Interviewer: The target is an HTH arsR-type domain-containing protein: MPAEEAVELARVLKALADPARLRLLSLVADSPTAAACACDLTEPLGLSQPTVSHHLKVLVEAGFLDGEKRGVWTWYSLVPDAVERAVAALPGLGRLARA

The starting minibinder is: SDDDDDDDDDSPAGRAARRRRMRFQIAKLAYATLKFLAAEAGGNVSESLRRSMAEVRRELEGARDDLEEDRRLLRRIERLVAEVTAANQ

This is the structural model for those sequences.
Amino acid sequence: MPAEEAVELARVLKALADPARLRLLSLVADSPTAAACACDLTEPLGLSQPTVSHHLKVLVEAGFLDGEKRGVWTWYSLVPDAVERAVAALPGLGRLARA
Amino acid sequence: SDDDDDDDDDSPAGRAARRRRMRFQIAKLAYATLKFLAAEAGGNVSESLRRSMAEVRRELEGARDDLEEDRRLLRRIERLVAEVTAANQ
Repeated sequence: MPAEEAVELARVLKALADPARLRLLSLVADSPTAAACACDLTEPLGLSQPTVSHHLKVLVEAGFLDGEKRGVWTWYSLVPDAVERAVAALPGLGRLARA
Repeated sequence: SDDDDDDDDDSPAGRAARRRRMRFQIAKLAYATLKFLAAEAGGNVSESLRRSMAEVRRELEGARDDLEEDRRLLRRIERLVAEVTAANQ
């Protein structure tokens, strides 16, 4: 078995097995412009800015988000195909869910 | 017009379709994380939570491609993730 693939899968799941990070991913994906300013992400979660910034950094490090500083704020967008690749890496788990 | 680079279609309808597909894909990931967390919780998973997870699984397998249903499904999974996370503490 490819150990590197198992390690990557575990890293992806650990990044997303947190309700704040899952909600953040959803909010960025649902943005009309496919990007969200960090300044707009704190209110929906009811968390402090440093806490939200930490979660966003974790999502960037896991490869789900890309951050770009635009003036004083960082804007976050989905990394192309990252969600699709993660879903493809989980068909065994997704297959069990369908059963 | 604000045309963004994408794989399929830059029209407003194409962008909306891409957002709908993305929400469904995120719902699948959210369900996978819910399963992972529920496995960690083991016996702390209530019967009510188990039934909700089964309902979500059925919707993912046979879900209609309807924007409102996809939004409700994702929000429901998010709430179940929060519930299991609280049970694990």

Designer: Every structure and binding outcome here is computed, not measured.

Interviewer: Binder Thr33 rests against target Leu16 and Ala17. Does T33V improve predicted binding, or is it a liability?

Designer: It's a severe liability, leaving no reliable pose. Valine is about threonine's size but has a methyl in place of its hydroxyl, which suggests that the polar group matters here.

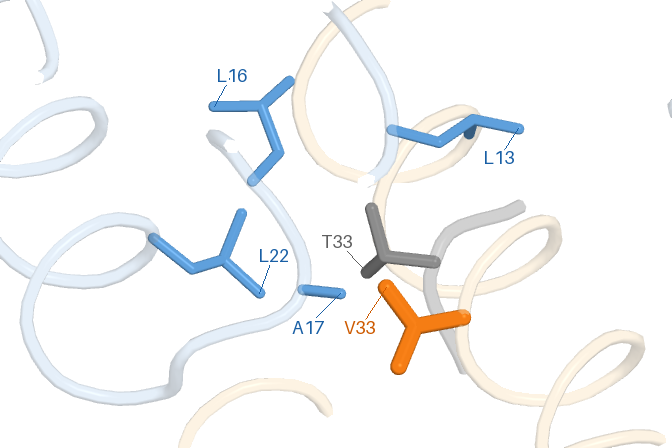
T33V beside target Leu16 and Ala17, with the old side chain gray, the new one orange and target residues blue. In every panel, a dashed line is a polar contact in that particular model; the description keeps to bonds found in a majority of the models.

Interviewer: Binder Ala32 grazes target Leu13 and Leu90, Leu37 meets target Ala17, Glu61 meets target Arg98, and Arg75 lies near target Arg23. Is A32G+L37F+E61K+R75E favourable or unfavourable?

Designer: Unfavourable, in the prediction. Phe37 keeps target Ala17, Lys61 moves to target Leu96, and Glu75 finds no lasting partner despite removing a like-charge pairing. Glycine may weaken the first helix, but no edit is isolated.

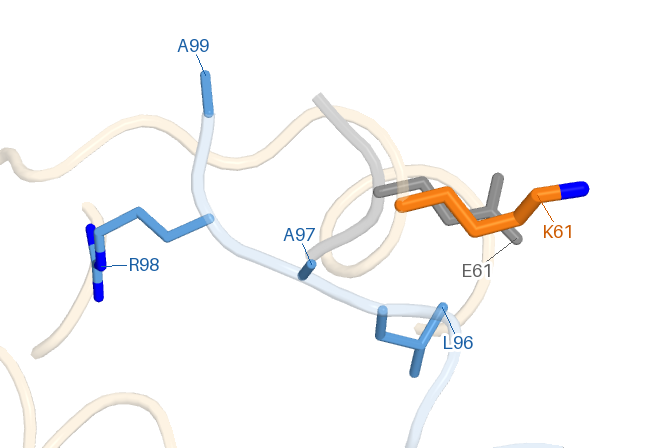
E61K with target Leu96, Ala97, Arg98 and Ala99.

Interviewer: Binder Asp4 is in a loop without steady target contact. Ile26 touches target Leu25 and Val83, Phe36 target Leu13, and Val81 target Pro19 and Leu22. Does D4P+I26L+F36L+V81R tighten or loosen the modelled complex?

Designer: It loosens it greatly, and no clear placement emerges. A charged arginine on that nonpolar patch is one possible cause.

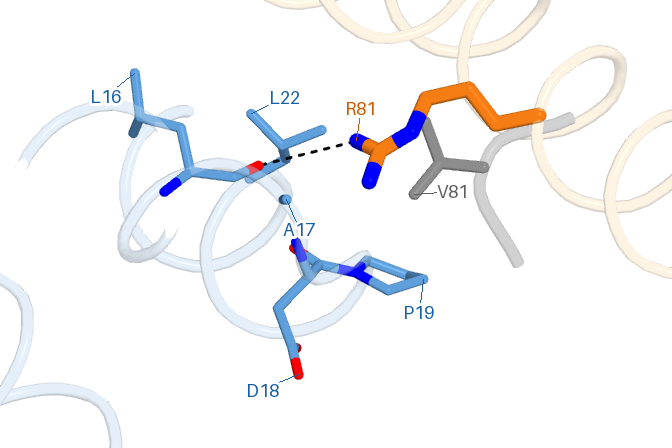
V81R near target Pro19 and Leu22.

Interviewer: Binder Gln25 touches target Val87, Leu29 nestles among target Leu16, Val83, Ala86 and Val87, and Glu61 meets target Arg98. True or false: with Q25D+L29F+E61N, predicted binding falls below the current lead's.

Designer: True, far below, with no dependable pose. Phenylalanine may not fit leucine's niche, and aspartate may be poorly suited to a hydrophobic neighbour.

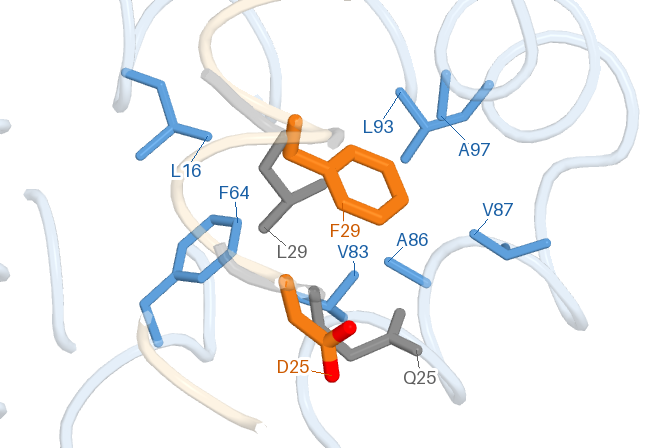
L29F and Q25D among target Leu16, Phe64, Val83 and Val87.

Interviewer: Binder Glu78, on the third helix, touches target Leu22, forms a salt bridge with target Arg23 and hydrogen-bonds to target Ser26. Gln25, Phe36 and Glu61 meet target Val87, Leu13 and Arg98 respectively. Is Q25Y+F36L+E61Q+E78K a help, a hindrance or neither?

Designer: A major hindrance in the model, which cannot settle on a complex. Lys78 would turn attraction to target Arg23 into repulsion, though the other edits may contribute.

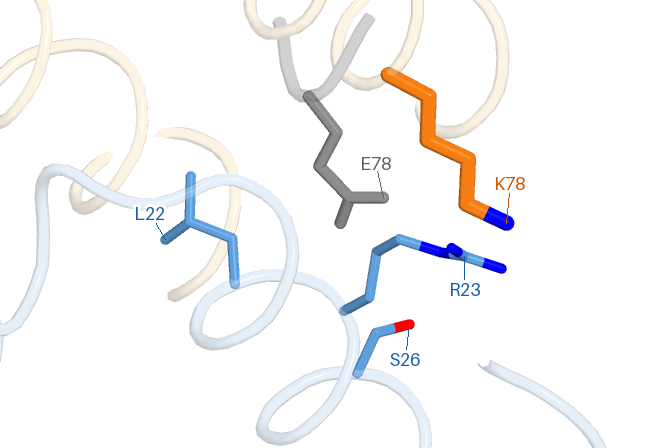
E78K with target Leu22, Arg23 and Ser26.

Interviewer: Binder Leu29 and Thr33 both lean on target Leu16, and Glu61 on target Arg98. Can L29W+T33W+E61W out-bind the current lead?

Designer: No, it is predicted to fall far short, without a convincing pose. Two tryptophans one helical turn apart probably overcrowd this face.

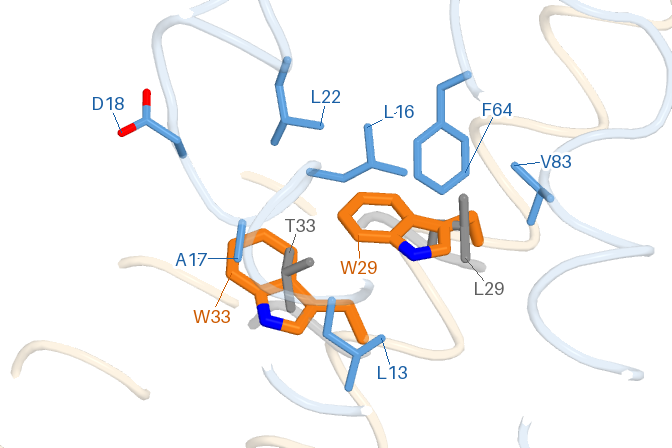
L29W and T33W near target Leu16, Ala17, Phe64 and Val83.

Interviewer: Binder Arg19 touches target Asp30 and hydrogen-bonds to the target's Pro32 backbone. Gln25 meets target Val87, and Glu78 pairs with target Arg23. Does R19I+Q25K+E78L improve binding, or is it a liability?

Designer: It's a large predicted liability, and the binder's position becomes uncertain. Isoleucine and leucine cannot replace those polar links, which may explain the loss.

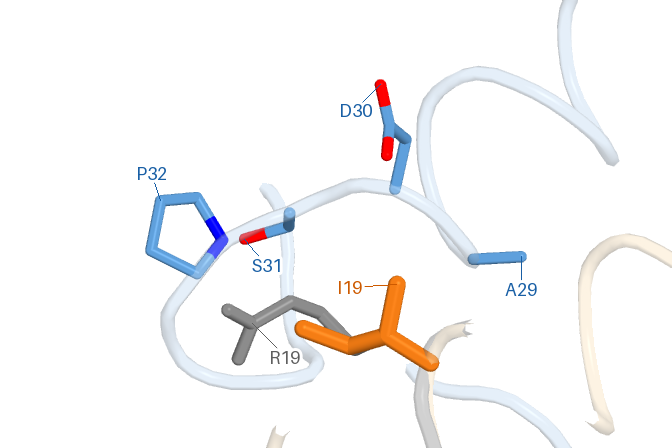
R19I overlaid on the earlier pose, near target Asp30 and Pro32.

Interviewer: Back to binder Thr33, against target Leu16 and Ala17. Is T33I favourable or unfavourable?

Designer: Strongly unfavourable, with no trustworthy computed pose. Like valine, isoleucine keeps the branching and drops the hydroxyl, again suggesting that this spot prefers something small and polar.

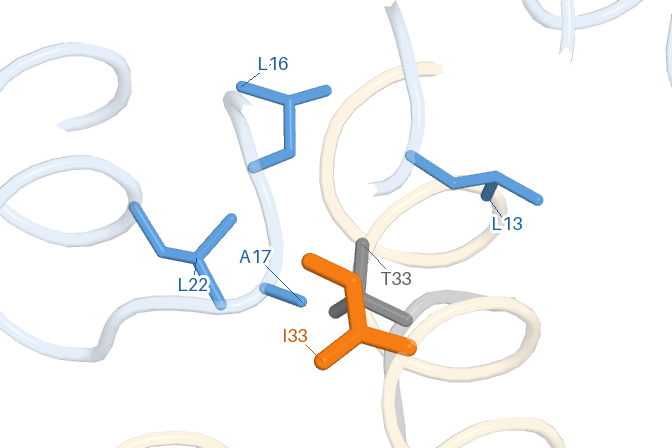
T33I overlaid on the earlier pose, beside target Leu16 and Ala17.

Interviewer: Binder Arg19 contacts target Asp30 and Pro32, Ala30 sits on target Leu22, and Glu78 pairs with target Arg23. Does R19A+A30M+E78Q tighten or loosen the modelled complex?

Designer: It loosens it considerably. Ala19 has no steady partner, while Met30 stays on target Leu22. Gln78 still reaches target Arg23 and Ser26, but without the salt bridge. The lost polar links plausibly contribute.

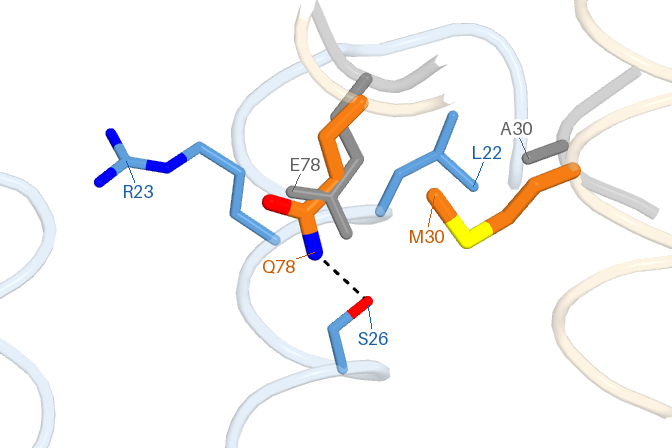
E78Q and A30M with target Leu22, Arg23 and Ser26.

Interviewer: Binder Arg19 touches target Asp30 and Pro32, Thr33 target Leu16 and Ala17, and Glu61 target Arg98. What is your verdict on R19L+T33K+E61D?

Designer: A serious hindrance, with no well-defined complex predicted. A long, charged lysine probably fits poorly at position 33, although it isn't the only change.

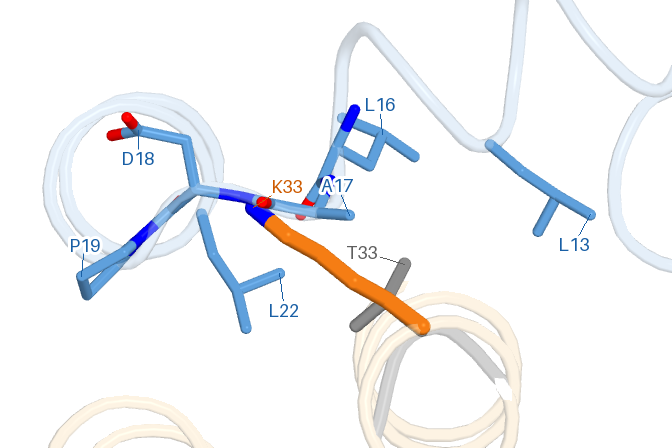
T33K overlaid on the earlier pose, near target Leu16, Ala17 and Asp18.

Interviewer: Binder Arg19 lies against target Asp30, Ile26 against target Leu25 and Val83, and Phe36 against target Leu13. Can R19E+I26V+F36Y out-bind the current lead?

Designer: No, it is expected to fall short. Tyr36 adds target Ala17, but Glu19 loses steady contact and Val26 only brushes target Val83. Thinner packing and an acid near target Asp30 could both cost something.

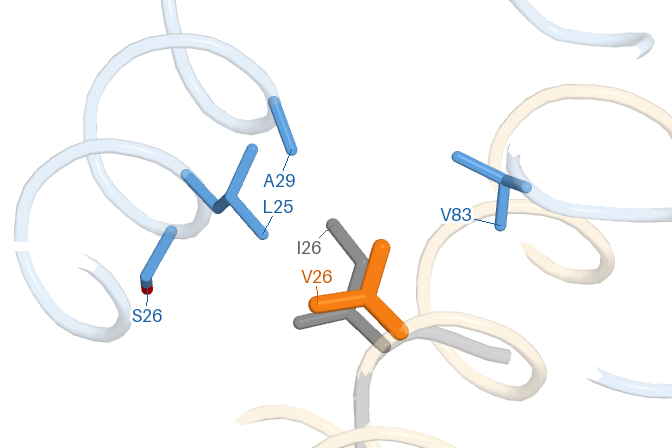
I26V with target Leu25 and Val83.

Interviewer: Binder Thr85, on the third helix, rests on target Pro19. Can T85I out-bind the current lead?

Designer: Yes, the prediction says it can, and this candidate becomes the current lead. Ile85 only skims target Ala17 and Pro19, while binder Phe36 gains target Ala10. A nonpolar side chain may suit this edge, but the contacts don't clearly explain the gain.

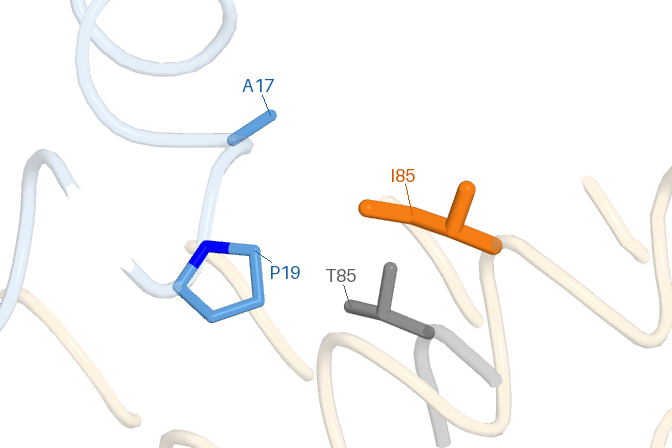
T85I beside target Ala17 and Pro19.

Interviewer: Binder Glu61 now meets target Leu96, Ala63 grazes target Arg98 and Ala99, and Glu78 still pairs with target Arg23. Does E61F+A63W+E78W improve binding, or is it a liability?

Designer: It's a heavy liability in the model, with no reliable placement. Three bulky rings may crowd the interface, and tryptophan cannot keep the salt bridge.

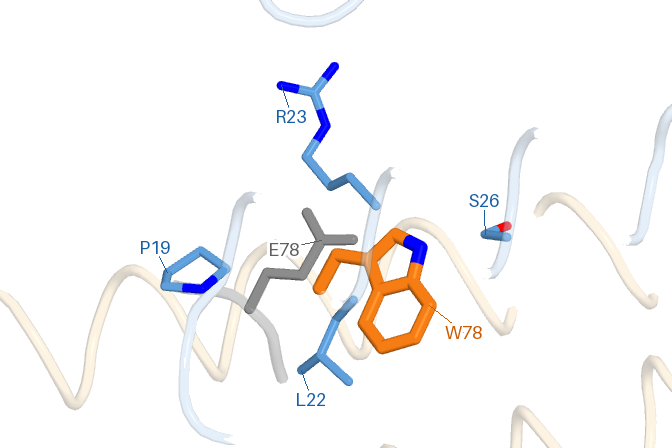
E78W near target Pro19, Leu22, Arg23 and Ser26.

Interviewer: Binder Gln25 brushes target Val83 and Val87. Lys28 touches target Val87, Leu93 and Leu96, hydrogen-bonding to that Leu93's backbone, and Thr33 meets target Leu16 and Ala17. Is Q25L+K28I+T33S favourable or unfavourable?

Designer: Favourable, as computed, so all three join T85I in the current lead. The pose shifts: Leu25 lies against target Val83, Glu84 and Val87, Ile28 keeps target Val87, and Ser33 adds target Leu13. Better hydrophobic coverage with the hydroxyl preserved is a plausible reason, but the credit belongs to the set.

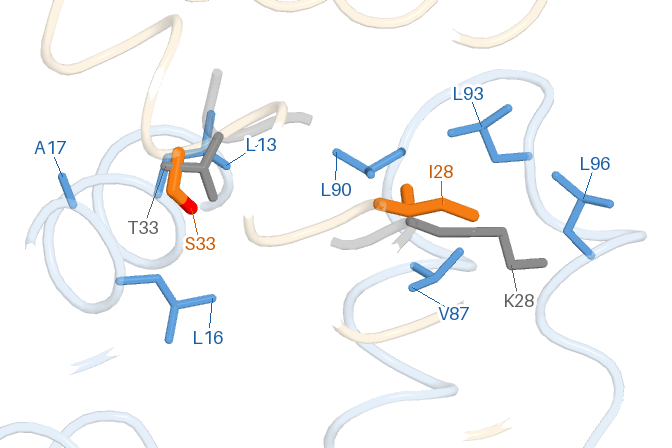
K28I and T33S with target Leu13, Leu16, Ala17 and Val87.

Interviewer: Binder Arg19 now just grazes target Asp30, Leu37 sits on target Ala17, and Glu40 brushes target Lys14. Does R19E+L37F+E40K tighten or loosen the modelled complex?

Designer: It loosens it sharply. Phe37 keeps target Ala17, Glu19 skims target Pro32, and Lys40 has no stable contact. Both charge reversals could bring repulsion, from target Asp30 and Lys14, even where direct contact is light.

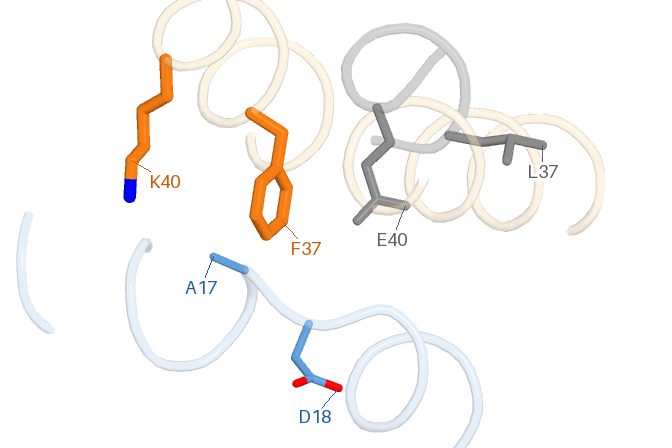
L37F and E40K near target Ala17 and Asp18, with the old binder overlaid on the new pose.

Interviewer: Binder Arg21 hydrogen-bonds to the target backbone at Leu96 and Arg98. Leu25 covers target Val83, Glu84 and Val87, Ala32 grazes target Leu13, and Phe36 spans target Ala10, Leu13 and Lys14. True or false: R21K+L25V+A32G+F36Y is predicted to bind less well than the current lead.

Designer: True, much less well, and no clear pose remains. Conservative edits may add up, since lysine and valine shorten the reach and glycine tends to destabilize helices.

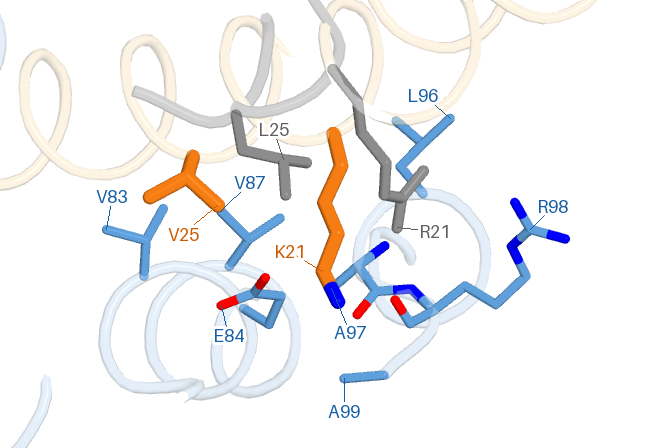
L25V and R21K overlaid on the earlier pose, near target Val83, Val87, Leu96 and Arg98.

Interviewer: Binder Phe24 touches target Leu96, while binder Glu69, Asp70 and Leu74, on the third helix, have no steady target partners. Is F24Y+E69R+D70A+L74I a help, a hindrance or neither?

Designer: A predicted help, and all four are kept. Tyr24 retains target Leu96 and adds a hydrogen bond to its backbone. Ile74 brushes target Ser26, while Arg69 and Ala70 make no lasting contact. The new bond may help, but the pose also shifts and no edit is tested alone.

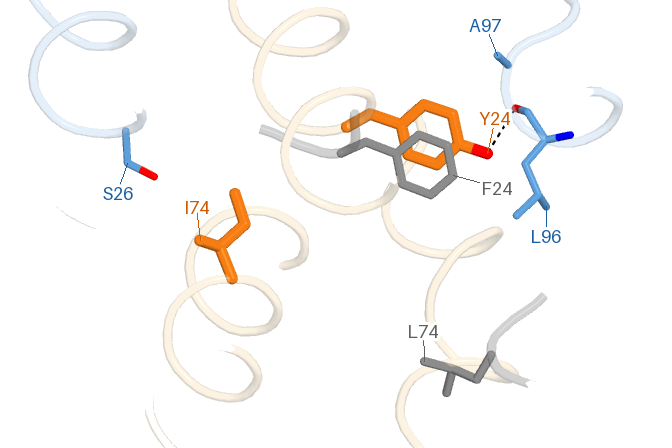
F24Y and L74I with target Ser26, Leu96 and Ala97.

Interviewer: Which design comes out best overall?

Designer: The one carrying F24Y+Q25L+K28I+T33S+E69R+D70A+L74I+T85I, which is predicted to bind far better than the start, with a confidently modelled interface.

Its sequence is: SDDDDDDDDDSPAGRAARRRRMRYLIAILAYASLKFLAAEAGGNVSESLRRSMAEVRRELEGARDDLERARRLIRRIERLVAEVIAANQ

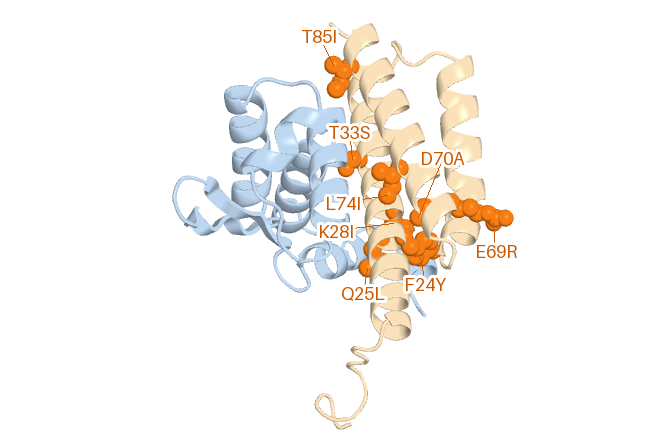
The final complex, with the target pale blue, the binder pale orange and side chains that differ from the start as orange spheres.

Interviewer: What does this target want from a binder?

Designer: The predictions favour a hydrophobic face on the first helix. Binder Met22, Leu25, Ile26, Ile28 and Leu29 cover the patch around target Val83 and Val87, while Phe36 lies across target Ala10, Leu13 and Lys14. Between them, binder position 33 appears to need a small side chain with a hydroxyl; in the final model, serine there hydrogen-bonds to the target's Leu13 backbone.

Around that face, they favour polar partners. Binder Arg21, Tyr24 and Arg64 bond to the backbone of the target's tail, and binder Arg23 and Arg71 form salt bridges with target Asp30. On the third helix, isoleucine is preferred to threonine at 85, and Glu78 stays against target Leu22 and Arg23, though without its salt bridge in the final model.

The clearest thing to avoid is valine or isoleucine at binder position 33. Less certainly, because these edits come in groups, the predictions also disfavour aromatic rings at 29, glycine at 32, and replacing binder Arg19, Phe36 or Glu78.